# Nanobody substitutions against a Bacteroidaceae DUF1493 family protein

The target was a DUF1493 family protein from Bacteroidaceae.

Target sequence: MKVQINRDLIRLIEEYAGSLDAFSDIENISLYHDLSIYGDNADELLSKYSSLFNVSMNEFHFNDYFPEEGDEISGFIKGLFKGKEKKYKPLTIEGLRQGIINKKLN

Starting nanobody, numbered sequentially: QVQLQESGGGLVQAGGSLRLSCAASGRTIKFKLEGWYRQAPGKERELVATIADDGDTYYADSVRGRFTIARDNAKNTVYLQMNSLNPEDTAVYYCNAIYRDSRTGRYQEYWGQGTQVTVSS

All structures and outcomes here were computed, and none was measured in the lab.

## CDR1 and the target's helical face

The first variant was Lys32Leu/Ser102Pro. In CDR1, Lys32 had rested against the target's Asp43 and Glu44, while Ser102 in CDR3 only grazed target Asn63 and Glu68. The variant scored far below the starting design, which remained the reference. No reliable complex could be modelled. Proline may have distorted CDR3, but the paired substitutions left the cause open.

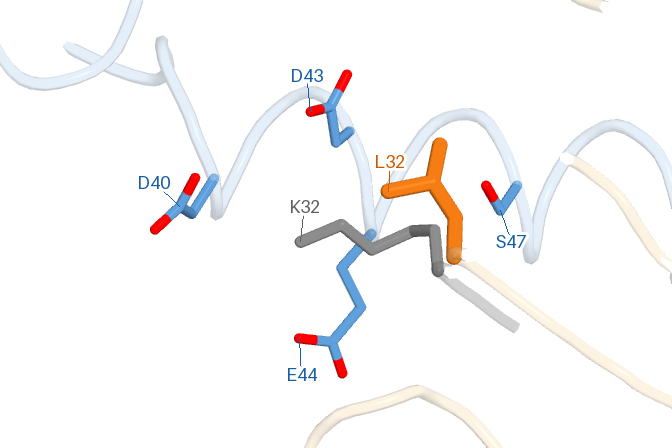
Lys32Leu near target Asp43, Glu44 and Ser47, with the old side chain in gray, the new one in orange and target residues in blue. Each close-up shows one of several predicted models, with close polar atoms joined by dashes; only those that persist from model to model count as bonds in the text.

Leu33Val shortened a CDR1 side chain that lay against target Ser47 and Lys48. The modelled interaction got stronger, and this became the reference. Valine kept both contacts, while the binder's Asp54 gained a salt bridge to Lys48 and its Asp56 was no longer close to the like-charged target Glu44. The shorter side chain probably let the neighboring loop settle more favorably.

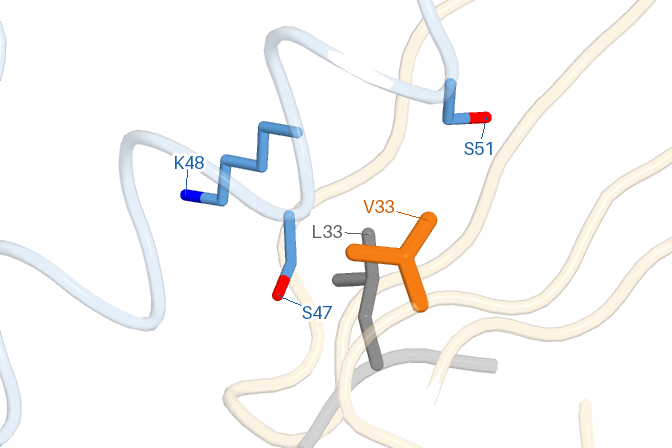
Leu33Val beside target Ser47, Lys48 and Ser51.

## CDR2 and CDR3 around target Lys48 and Phe62

Asp54Glu lengthened the CDR2 acid that paired with target Lys48 and sat near target Glu44. It was inferior by the score and was dropped. Glutamate had the same salt bridge and the same like-charged neighbor, so the contacts did not explain the decline.

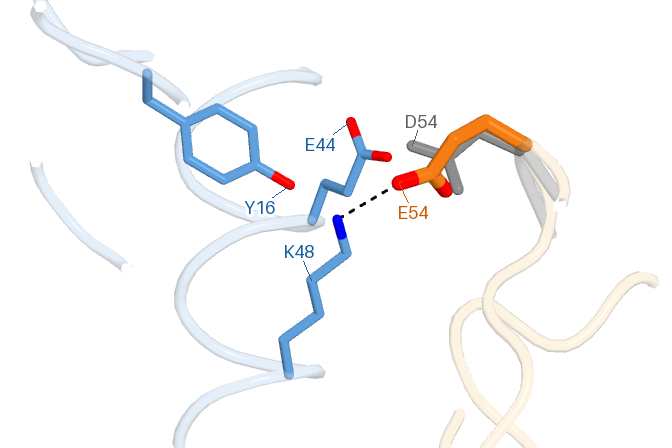
Asp54Glu with target Tyr16, Glu44 and Lys48.

Asp54Gln/Tyr107Asp changed that acid together with a CDR3 tyrosine, which hydrogen-bonded to target Asp43 and packed against Met57, Phe60 and Phe62. Predicted binding was much weaker, with no credible pose. Losing the Lys48 salt bridge and putting a charge into a hydrophobic patch were both plausible causes.

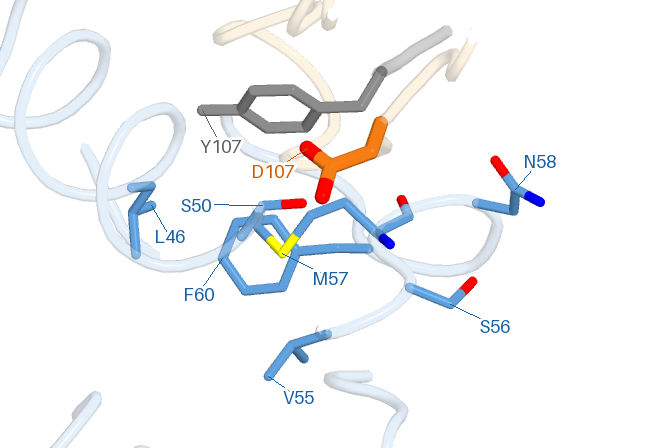
Tyr107Asp laid onto the earlier design's pose, near target Leu46, Met57 and Phe60.

Next came Ala52Trp, at a CDR2 position that touched target Lys48. It scored far below the reference and gave no dependable model of the complex. Alanine sat close against the target helix, where there was probably no room for an indole ring.

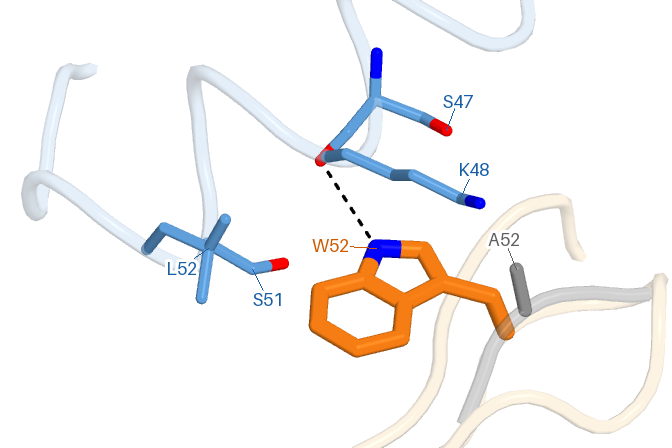
Ala52Trp facing target Ser47, Lys48, Ser51 and Leu52.

Tyr107Leu put an aliphatic side chain in place of the ring that contacted target Asp43, Met57, Phe60 and Phe62. The modelled interaction got much weaker, and the binder could not be placed with confidence. Hydrophobicity alone was apparently not enough, suggesting that this patch needed the reach and flat surface of a ring.

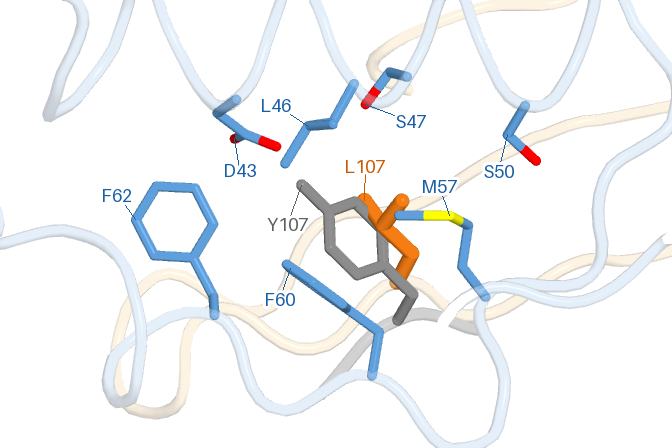
Tyr107Leu overlaid on the earlier pose, with target Asp43, Leu46, Met57, Phe60 and Phe62.

Thr50Ser removed a methyl group from a CDR2 residue that only brushed target Ser51 and Leu52. This variant was superior by the score and was carried forward. Serine kept just a light touch on Ser51, while the binder's Glu109 gained a hydrogen bond to the target's Ser50. The benefit may therefore have come indirectly, through a small shift in the fit.

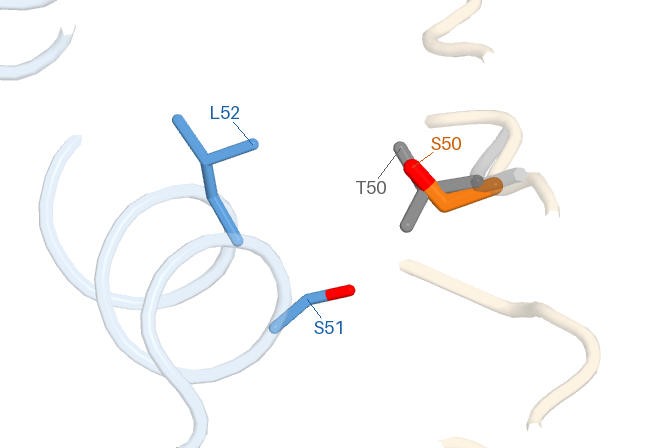
Thr50Ser next to target Ser51 and Leu52.

Tyr107Phe/Gln108Glu removed the hydroxyl from the tyrosine bonded to target Asp43 and altered a neighbor with no lasting target contact. Predicted binding was stronger, making this the reference. Phe107 gave up the hydrogen bond but kept Met57, Phe60 and Phe62 and added target Leu46. Glu108 still made no stable contact, and the binder's Glu109 lost its hydrogen bond. Better nonpolar packing seemed the likeliest explanation, although the two substitutions were not separated.

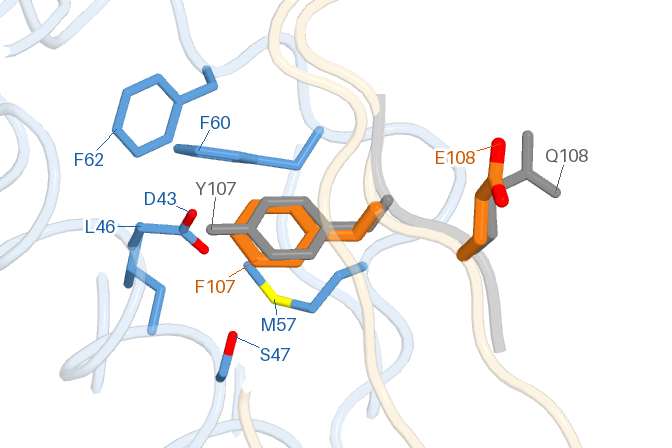
Tyr107Phe/Gln108Glu, shown with target Asp43, Leu46, Met57, Phe60 and Phe62.

In Asp56Arg/Phe107Val, the first substitution reversed a CDR2 charge that paired with target Lys48 and lay near Glu15. The second shrank the ring seated against target Leu46, Met57, Phe60 and Phe62. The variant was far inferior by the score, with no trustworthy pose. Arginine could have repelled Lys48, valine could have left the patch unfilled, or both.

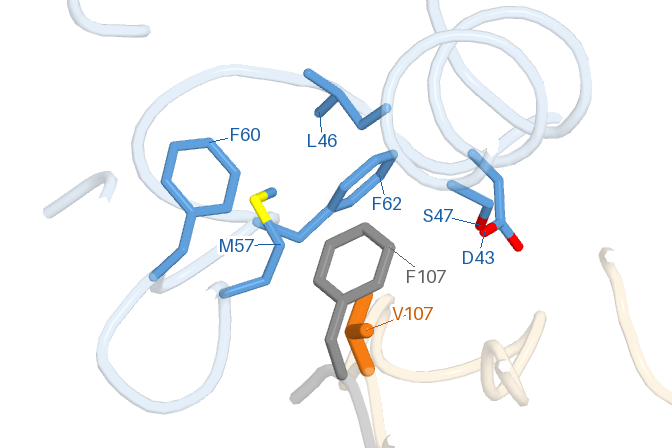
Phe107Val placed on the earlier pose, among target Leu46, Met57, Phe60 and Phe62.

## CDR3 along the target's loop

Ser102Thr added a methyl group where the binder made only glancing contact with target Asn63 and Glu68. The score was essentially unchanged, so the reference kept serine. Threonine did pack against Glu68, but this peripheral contact apparently added little.

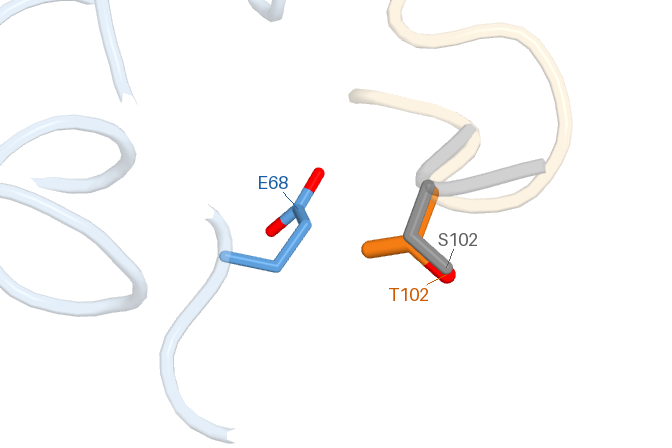
Ser102Thr beside target Glu68.

Gly105Arg put a long side chain on a CDR3 residue whose backbone hydrogen-bonded to that of target Phe62. The modelled interaction became much weaker. Arginine bonded to target Asn63, but the backbone pairing disappeared, as did the contact between binder Lys32 and target Asp43. Glycine probably allowed a close approach or a loop shape that arginine could not match.

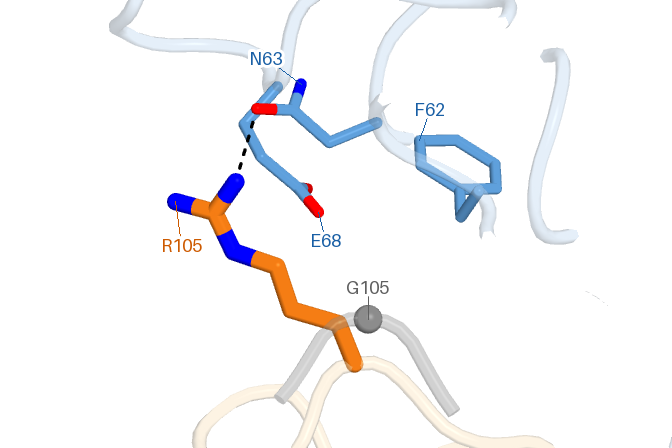
Gly105Arg with target Phe62, Asn63 and Glu68.

## The helical face and the hydrophobic patch

Asp54Tyr/Tyr58Phe made two CDR2 changes. Asp54 had paired with target Lys48 while lying near Glu15 and Glu44, and Tyr58 had leaned on target Leu52. The variant scored well below the reference. Phe58 retained the Leu52 contact, whereas Tyr54 lost the salt bridge and scarcely reached Glu44. That pointed toward position 54, where the salt bridge may have been worth more than relief from nearby acids, though neither change was tested alone.

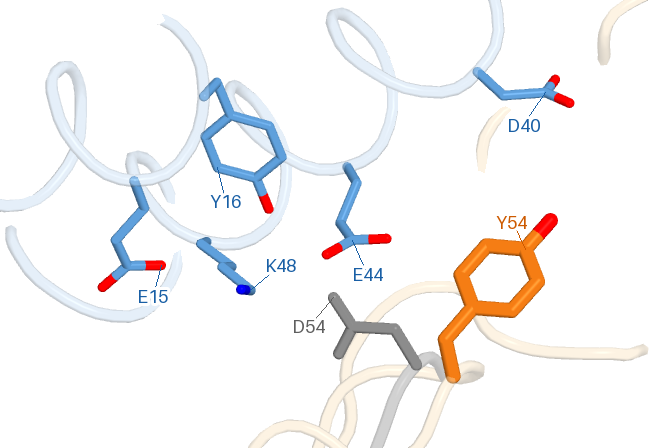
Asp54Tyr near target Glu15, Glu44 and Lys48.

Phe107Asn swapped the ring on target Leu46, Met57, Phe60 and Phe62 for a small amide. Predicted binding was far weaker, and no convincing complex emerged. A short polar group presumably could not cover these nonpolar side chains.

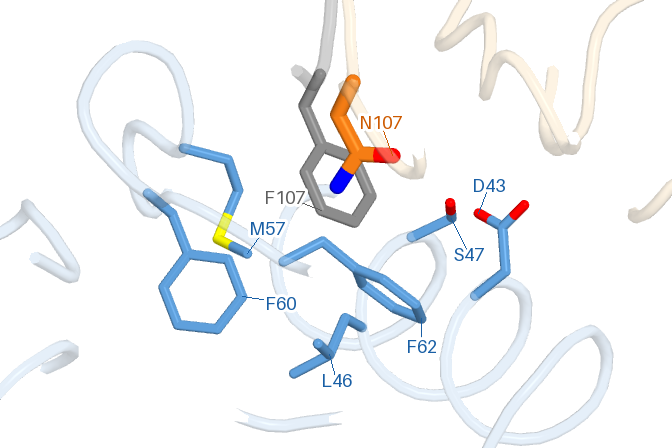
Phe107Asn superimposed on the earlier pose, with target Leu46, Met57, Phe60 and Phe62.

Val33Ala/Phe107Tyr trimmed the valine on target Ser47 and Lys48 and restored the hydroxyl to the ring in the hydrophobic patch. It was markedly inferior by the score. Ala33 reached only Ser47, and Tyr107 regained the Asp43 hydrogen bond but lost Leu46. Binder Ala52 and Tyr58 picked up contacts with Lys48, and the binder's framework Glu44 formed a salt bridge to target Lys103. These gains evidently did not compensate, perhaps because packing was poorer at both substituted sites.

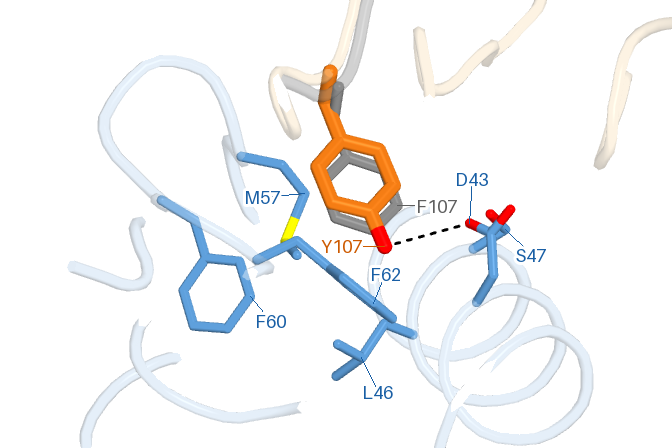
Phe107Tyr from the Val33Ala variant, with target Asp43, Leu46, Met57, Phe60 and Phe62.

Val33Leu/Phe107Tyr returned the same two positions, one on target Ser47 and Lys48 and the other in the patch, to their starting residues. This scored far below the reference. Leu33 touched the same residues as valine, but binder Asp54 lost its Lys48 salt bridge and binder Asp56 again approached target Glu44. Tyr107 once more traded Leu46 for Asp43. The CDR2 changes reversed those seen with Leu33Val, supporting the idea that position 33 influenced how the neighboring acids met the helix.

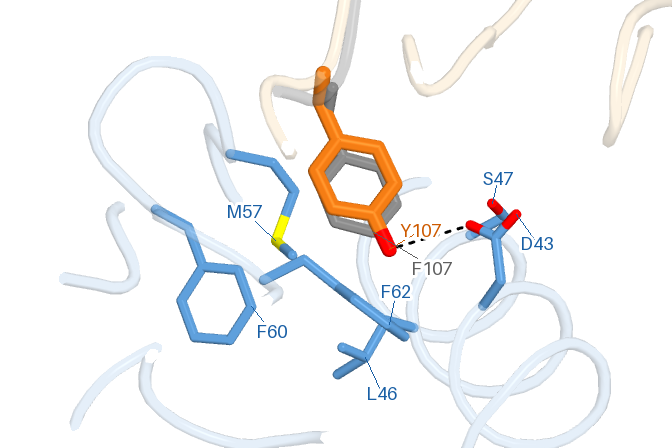
Phe107Tyr from the Val33Leu variant, with target Asp43, Leu46, Met57, Phe60 and Phe62.

Ser50Tyr/Ile98Thr enlarged the binder serine that skimmed target Ser51 and shrank a CDR3 isoleucine lying across target Ser47, Ser50 and Ser51. The modelled interaction got weaker, and the pair was not kept. Tyr50 packed against target Lys48, Ser51 and Leu52, while Thr98 only grazed Ser47 and Ser51. The lost isoleucine packing may have outweighed the new contacts, or the tyrosine may itself have been too bulky.

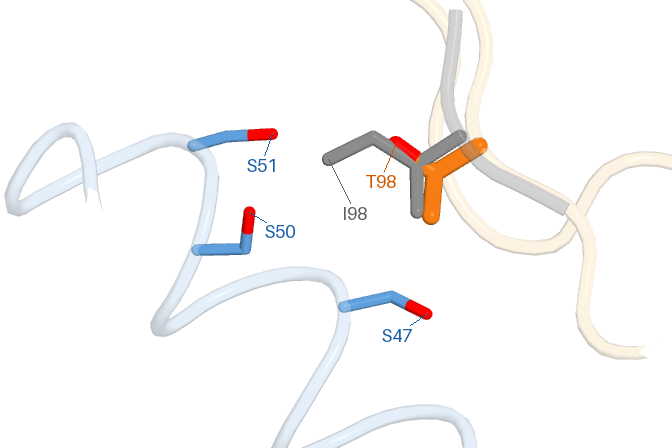
Ile98Thr opposite target Ser47, Ser50 and Ser51.

Lys32Leu/Ser50His replaced the lysine resting on target Asp43 and the serine lightly touching target Ser51. It scored above the reference and took its place. Leu32 packed against Asp43 and Ser47, while His50 hydrogen-bonded to Ser51 and contacted Leu52. The binder's Asp53 also ceased to sit near target Glu44, though Ile98 lost contact with target Ser50. Either substitution could have supplied the gain. Leucine was tolerated here, which made Ser102Pro the likelier problem in the first variant.

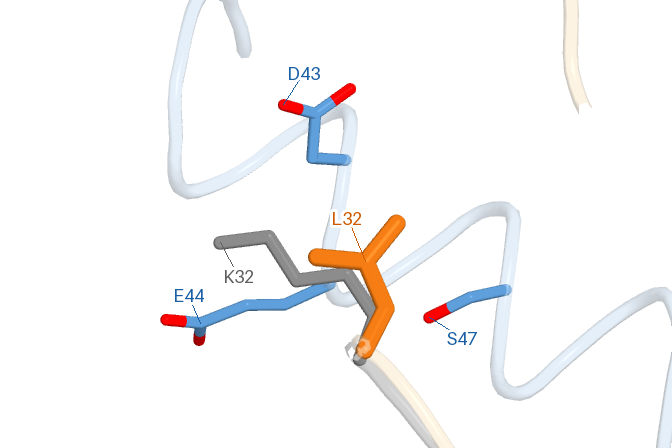
Lys32Leu from the Ser50His variant, beside target Asp43, Glu44 and Ser47.

Phe107Lys introduced a positive charge where the ring met target Leu46, Met57, Phe60 and Phe62. Predicted binding was much weaker, and no pose was reliable. Even with target Asp43 nearby, a flexible charged chain was probably a poor match for this nonpolar surface.

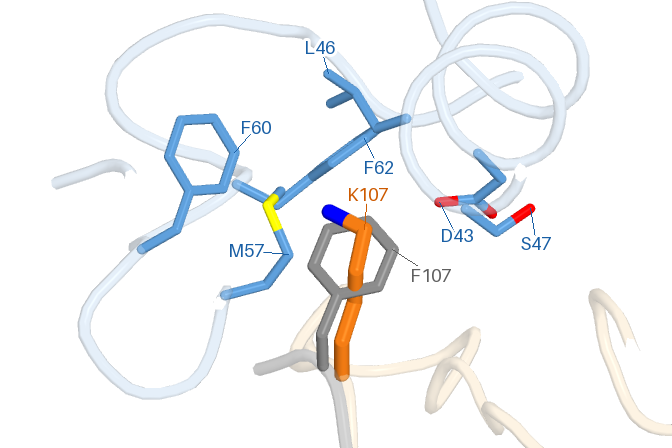
Phe107Lys laid onto the earlier pose, near target Asp43, Leu46, Met57, Phe60 and Phe62.

## The complex as a whole

The best design was the Lys32Leu/Ser50His variant, which differed from the start by Lys32Leu/Leu33Val/Thr50His/Tyr107Phe/Gln108Glu. It was far superior to the starting nanobody by the score, and its interface was predicted with confidence.

Final sequence: QVQLQESGGGLVQAGGSLRLSCAASGRTIKFLVEGWYRQAPGKERELVAHIADDGDTYYADSVRGRFTIARDNAKNTVYLQMNSLNPEDTAVYYCNAIYRDSRTGRFEEYWGQGTQVTVSS

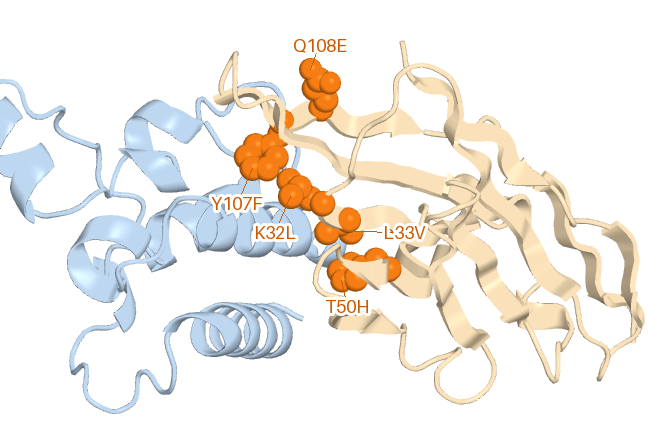
The final complex, with the target in pale blue, the binder in pale orange and side chains that differ from the start as orange spheres.

## What the predictions favor against this target

The clearest preference was for an aromatic ring at binder position 107, against target Leu46, Met57, Phe60 and Phe62. Phenylalanine featured in the best designs and tyrosine was workable, while every variant with a nonaromatic residue there lost a confident pose. Nearby, the predictions favored keeping Gly105 for its backbone bond to target Phe62. Binder Arg100, paired with target Asp43 and Glu68, and Arg106, bonded to target Asn58 and His61, also carried the interface but were never varied.

Along the target helix, the models favored valine at binder position 33, a small residue at 52, and aspartates at 54 and 56 to meet target Lys48. Leu32, His50 and Ile98 covered the stretch from target Asp43 to Leu52, although their support came only from paired substitutions.

The changes to avoid, by these predictions, were bulk at 52 or 105, a longer acid at 54, and probably proline at 102 or any loss of the acids facing Lys48. New contacts did not reliably help when they came at the expense of existing packing, a salt bridge or the backbone pairing.